# Fitting a minibinder to the helices of a Clostridium HEPN domain protein

The site on this Clostridium HEPN domain protein posed a problem of mixed chemistry. Its helices placed aromatic and aliphatic side chains among lysines and carboxylates, so a binder had to cover a greasy patch while accommodating charges of both signs. The starting design was a helical minibinder of 86 residues.

Target sequence: MVKKKELQKLSDRKLEELKKLYDARFYDSVVEQSGLVVEYGLKASICKNIKKDMYPEYGRYKIHEPEKLIDLANLRNDLELEKSNNIDFFVSWSLLSKWSVNFRYRPIGSSDEKESKEYIKALDDQIGGVHPWIRKHW

Starting binder: MTAEERAAAQANKTLHLHADEMPNGDLVRYGKLARGMVDVVNDPALSEAEKKKRLKYLVREALKILRRLGLASEEDERVLGPVAGA

All structures and binding effects here were predicted by computation, and none was measured in a laboratory. Every change was made in the binder, and each mutant was built from and compared with the current lead, initially the starting design.

## The face around target F90 and I87

Scored A19R, D20W and L27W together. Verdict: a large predicted loss. Binder A19 in helix 1 had rested on target F90 and made a backbone hydrogen bond to K98. Binder D20 had grazed that lysine, and L27 in helix 2 had leaned on target S94. The mutant had no reliable placement on the target. The added bulk may have crowded the interface, but no single change could be blamed.

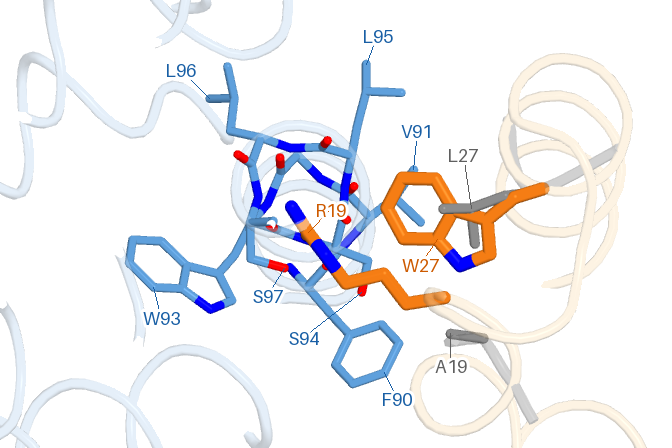
A19R and L27W overlaid on the earlier pose near target F90, V91, S94 and L95, with old side chains gray, new ones orange and target residues blue. Each close-up shows one of several predicted models, with close polar atoms joined by dashes; some don't hold up in repeat predictions, and the text doesn't count them.

For G31W, the model expected binding to fall sharply. Binder G31 in helix 2 had only brushed target I87 and V91, and with tryptophan the complex became uncertain. Glycine probably let the helix approach closely, leaving no room for an indole.

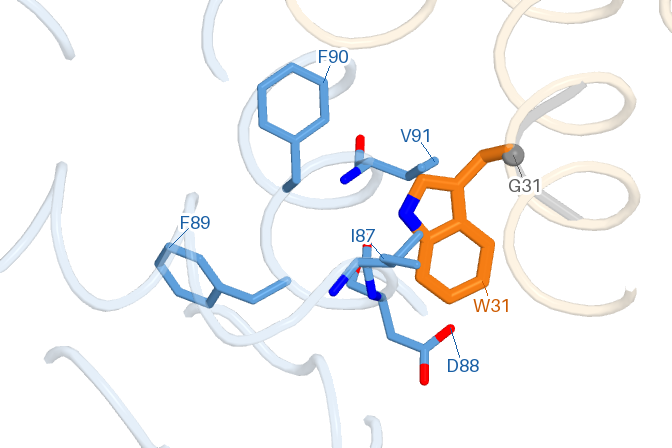
G31W overlaid on the earlier pose, beside target I87, F90 and V91.

With H16Y, V28N and R35K introduced, we saw much looser predicted binding. Binder H16 had lain against target F90 and V28 against E118, while R35 had covered I87 and formed a salt bridge with D88. No dependable pose emerged. Lysine kept the positive charge with shorter reach, but its effect was inseparable from the other changes.

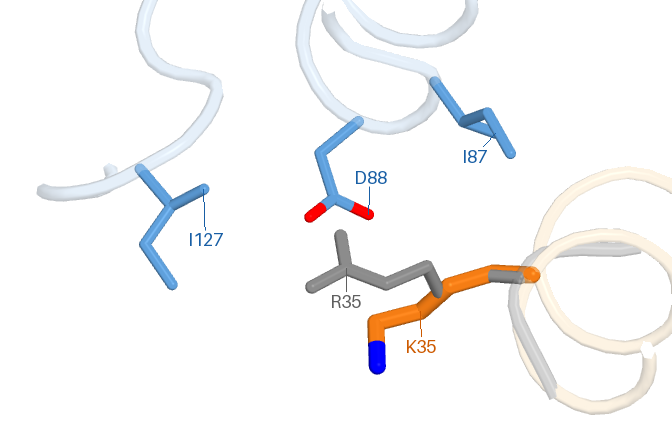
R35K overlaid on the earlier pose, near target I87 and D88.

Scored R35W alone. Verdict: a large predicted loss, with the binder's position unresolved. Arginine had offered a hydrocarbon stem to target I87 and a charged tip to D88. Tryptophan could supply nonpolar surface but no salt bridge, so lost charge pairing or an awkward shape was the likely cost.

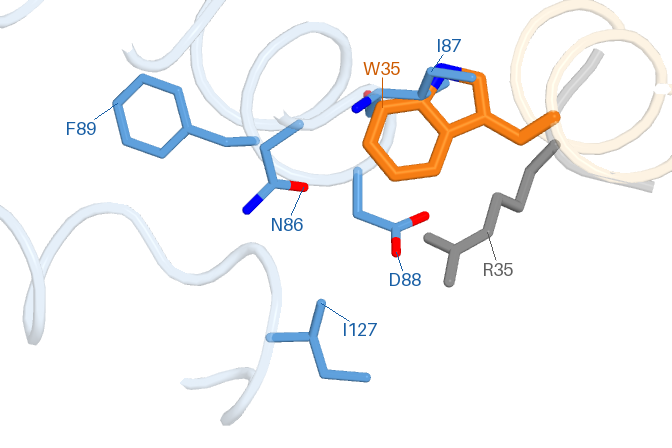
R35W overlaid on the earlier pose, near target I87 and D88.

For H16Q, the model expected binding to hold. Glutamine lay against target F90 as histidine had, suggesting that this helix 1 contact did not require a ring. The current lead stayed unchanged.

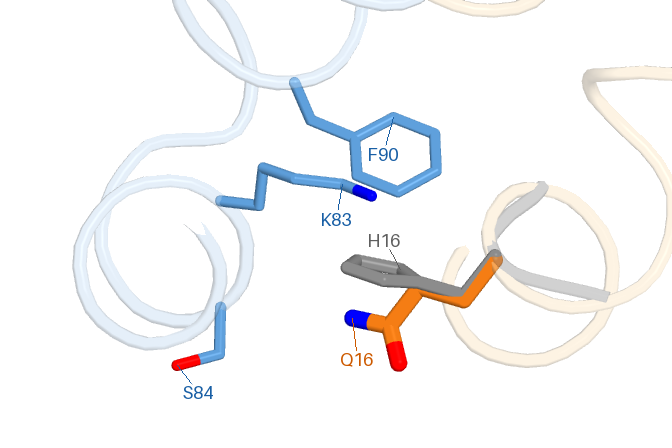
H16Q beside target K83, S84 and F90.

## Helix 2 and the surface toward target E118

Introducing V28R gave much looser predicted binding. Valine had sat against target E118, and although arginine might have paired with that carboxylate, no convincing complex formed in the model. The position may have been too tight for a long side chain, and target K121 offered a competing positive charge nearby.

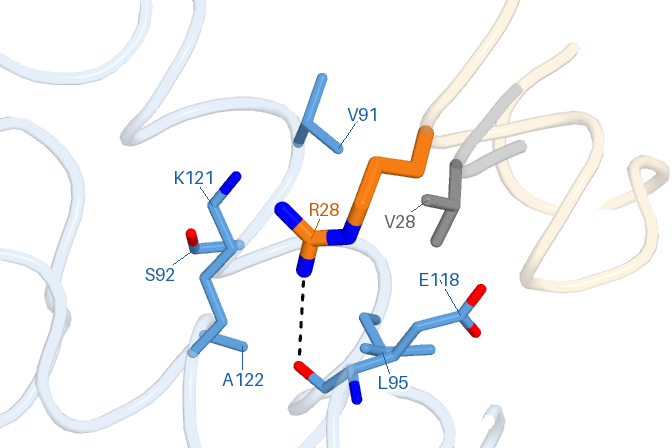
V28R among target V91, L95, E118 and K121.

Scored N24H, L27Y and A34S. Verdict: a large predicted loss. Binder N24, early in helix 2, had touched target L95 and hydrogen-bonded to Y119. Binder L27 had met target S94, and A34 had skimmed I87. The mutant's placement was uncertain, perhaps because the new rings were hard to accommodate, though none of the changes was isolated.

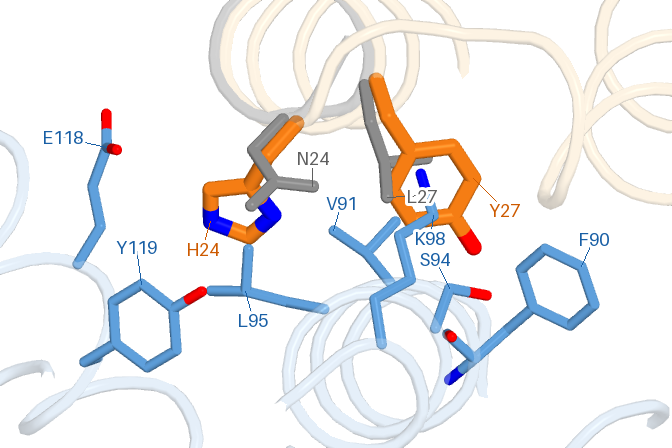
N24H and L27Y overlaid on the earlier pose, near target S94, L95, K98 and Y119.

For H16I, L27Y and V38M, the model expected a steep fall in binding. The original residues had contacted target F90, S94 and I87, respectively, and the replacements yielded no trustworthy pose. L27Y had now appeared in two weakened mutants, which made it suspect without establishing it as the cause.

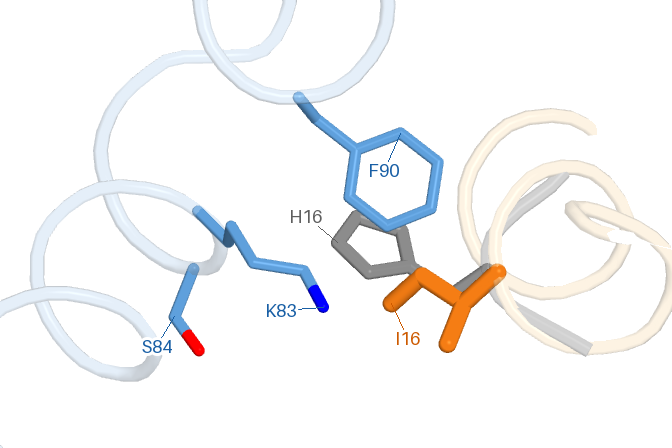
H16I overlaid on the earlier pose, beside target K83, S84 and F90.

With V28Y in place, predicted binding was much looser. Valine's contact with target E118 gave way to an ill-defined complex. Since neutral tyrosine fared as poorly as charged arginine, size seemed a better explanation than charge.

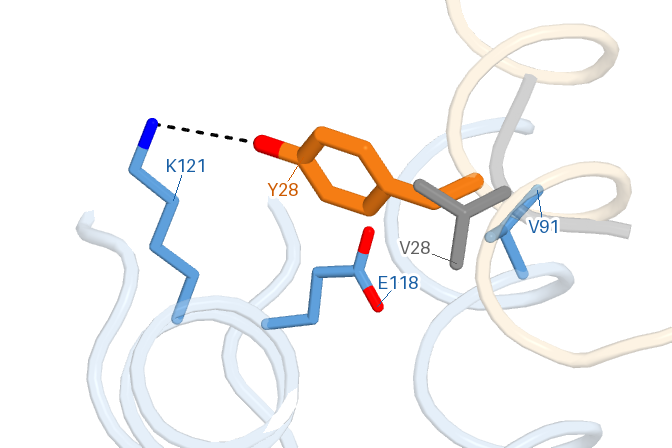
V28Y near target V91, E118 and K121.

Scored H16Y, N24G and R35F. Verdict: a large predicted loss, without a settled pose. The changes removed the amide that had bonded to target Y119 and the charge that had paired with D88, and enlarged the ring beside F90. The result was consistent with R35W, but the contributions could not be separated.

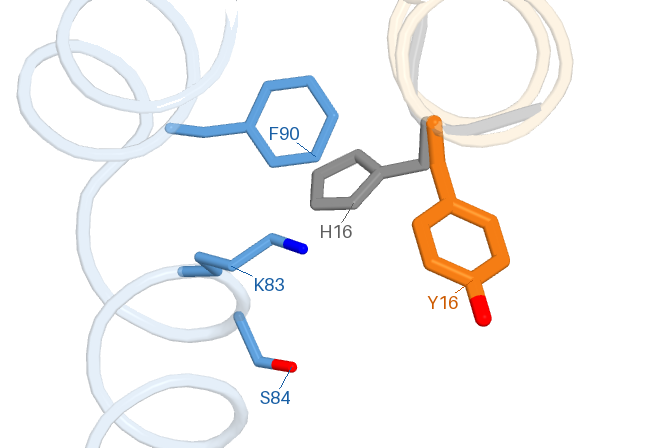
H16Y overlaid on the earlier pose, beside target K83, S84 and F90.

For A19L, N24F and A34L, the model expected binding to drop sharply. Larger hydrophobic residues replaced those facing target F90, L95 and I87, and phenylalanine could not reproduce asparagine's hydrogen bond to Y119. The binder was no longer reliably placed, suggesting that extra nonpolar surface was of little use unless it fitted.

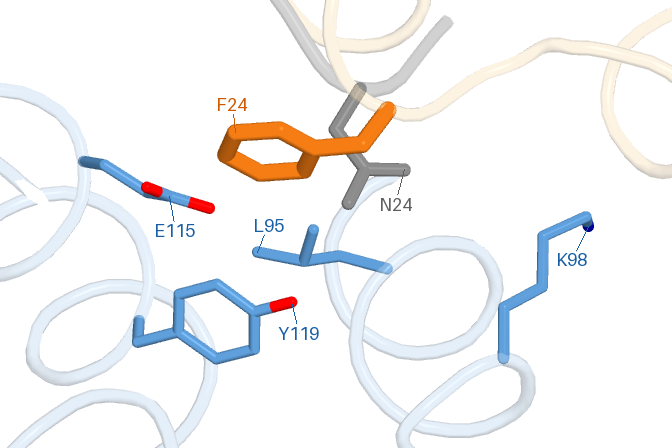
N24F among target L95, K98, E115 and Y119.

## The loops and the adjoining helix

Introducing A45E left predicted binding steady. This binder loop position had no lasting target contact as alanine or glutamate, so the added charge probably faced solvent. The change was not kept.

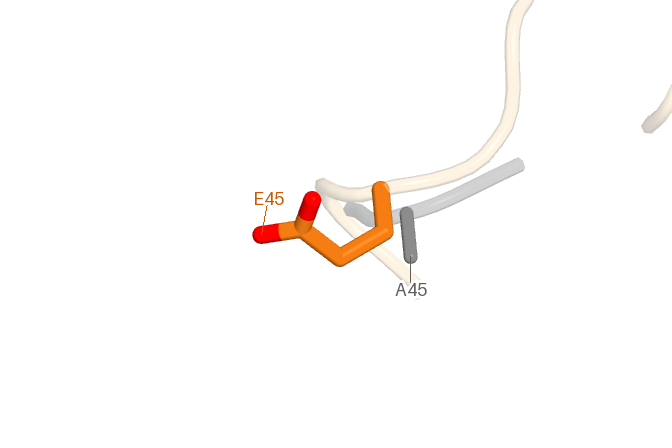
A45E, with no target residue close enough to be drawn.

Scored V28H. Verdict: a predicted loss, milder than with arginine or tyrosine. The contact with target E118 again gave way to an uncertain pose. Histidine was the smallest of these replacements, consistent with a position suited to compact valine.

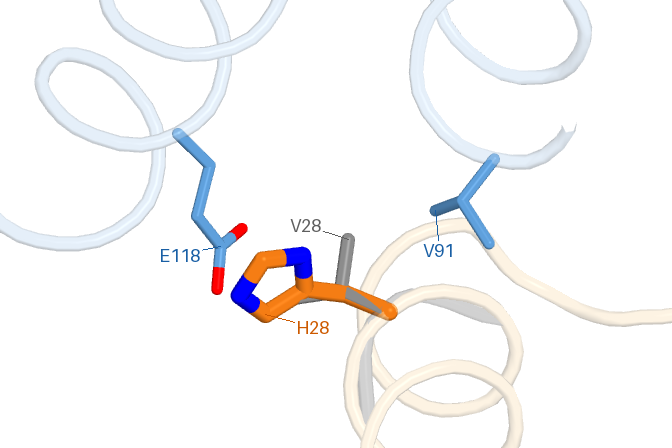
V28H overlaid on the earlier pose, near target V91 and E118.

For M22P, the model expected binding to fall steeply. Binder M22, in the loop between helices 1 and 2, had made a backbone hydrogen bond to target K98, and the mutant could not be placed with confidence. Proline restricts backbone angles and may have bent the loop away from that lysine.

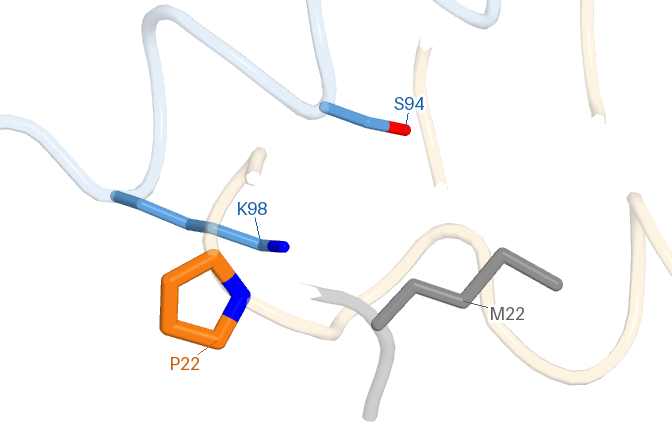
M22P overlaid on the earlier pose, near target S94 and K98.

## The polar borders of the site

With H16R introduced, we saw much tighter predicted binding. Histidine had simply lain against target F90. Arginine preserved that contact, also rested on S84, and hydrogen-bonded to the target backbone at K83 and S84. Its length and guanidinium donors probably let it reach carbonyls beyond the range of histidine or glutamine. This mutant became the current lead.

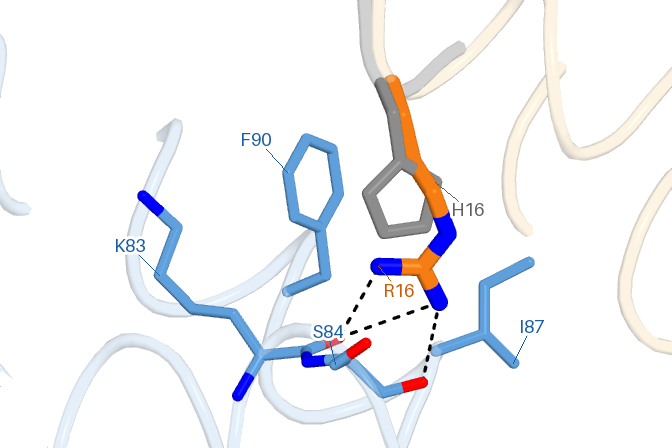
H16R beside target K83, S84, I87 and F90.

Scored N24T on that background. Verdict: a predicted gain. In the current lead, asparagine had touched target L95 and hydrogen-bonded to K98 and Y119. Threonine retained the L95 contact and instead lay against E115 and hydrogen-bonded to it. Binder L27 also gained contact with target V91, while binder K32 came near the like charge of target K121. A compact side chain with both methyl and hydroxyl groups apparently suited this boundary between leucine and glutamate. N24T was carried forward with H16R.

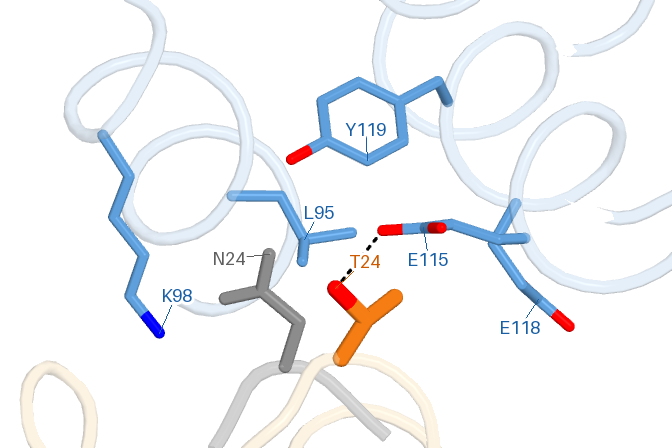
N24T among target L95, K98, E115, E118 and Y119.

## Positions across the binder's helices

For K56R, the model expected binding to hold. Neither side chain at this helix 3 position kept contact with the target, and the charge was conserved. The current lead retained lysine.

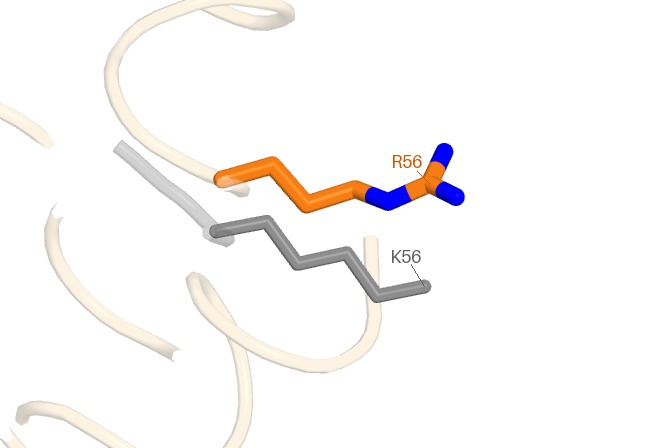
K56R, with no target residue close enough to be drawn.

Introducing R16W, D20Y and L27I gave much looser predicted binding and no credible pose. Binder R16 had bonded to the target backbone at K83 and S84 while covering F90, D20 had grazed K98, and L27 had nestled against V91, S94 and L95. Losing arginine's hydrogen bonds was a plausible cause, though the other changes may have contributed.

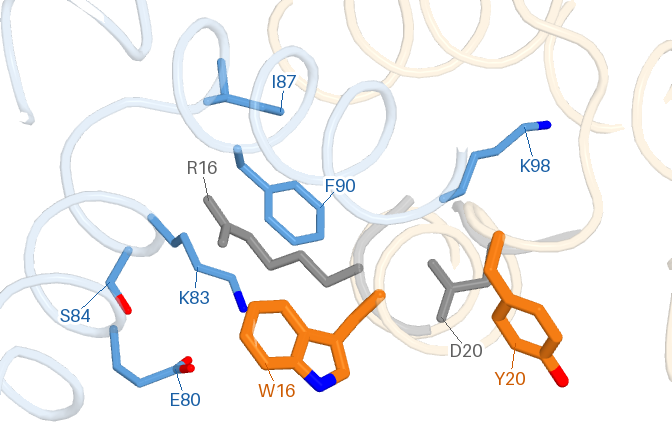
R16W and D20Y near target K83, S84, F90 and K98.

Scored A34V, G36K and G85N. Verdict: a large predicted gain. Binder V34 only skimmed target I87, as alanine had. Position 36 in helix 2 and position 85 in helix 4 made no persistent target contact before or after, so the contacts did not explain the gain. Replacing glycines may have steadied the helices, but no change was tested alone. All three were kept.

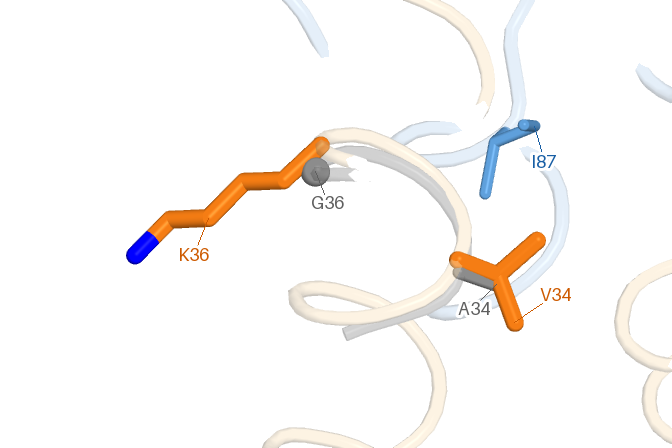
A34V and G36K, with target I87.

## The complex and the site's preferences

The best design carried H16R, N24T, A34V, G36K and G85N. It had a confidently modelled interface and far better predicted binding than the start.

Final binder: MTAEERAAAQANKTLRLHADEMPTGDLVRYGKLVRKMVDVVNDPALSEAEKKKRLKYLVREALKILRRLGLASEEDERVLGPVANA

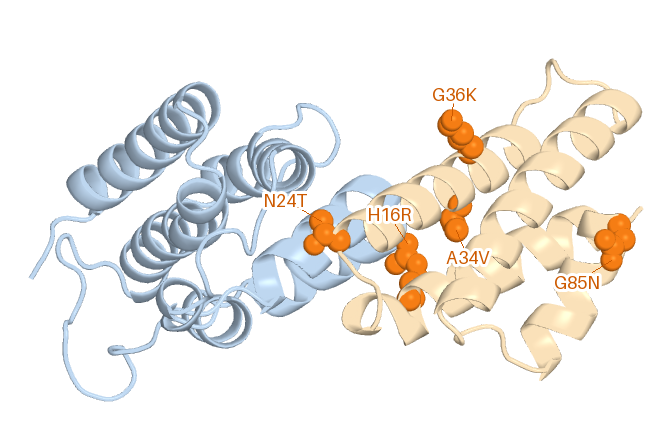
The whole final complex, with the target pale blue, the binder pale orange and side chains that differ from the start as orange spheres.

The predictions favored close nonpolar packing at the center. Binder L15, A19 and the stem of R16 covered target F90. Binder L27 met target V91 and L95, and binder R35 and V38 covered target I87.

Around that center, they favored well-placed polar groups. Binder position 16 did best with arginine's long donor, which still reached the target K83 backbone in the final model. Position 24 preferred a small hydroxyl-bearing residue facing target E115, and position 35 an arginine paired with target D88. The binder backbone at A19 and D20 hydrogen-bonded to target K98. Binder K32 remained near target K121, a possible repulsion left untested.

The predictions argued against tryptophan at binder G31 or R35, larger side chains at V28, and proline at M22. Mutants combining bulky replacements along the contact face also fared poorly, so the modelled site favored a snug fit and specific polar partners over added size.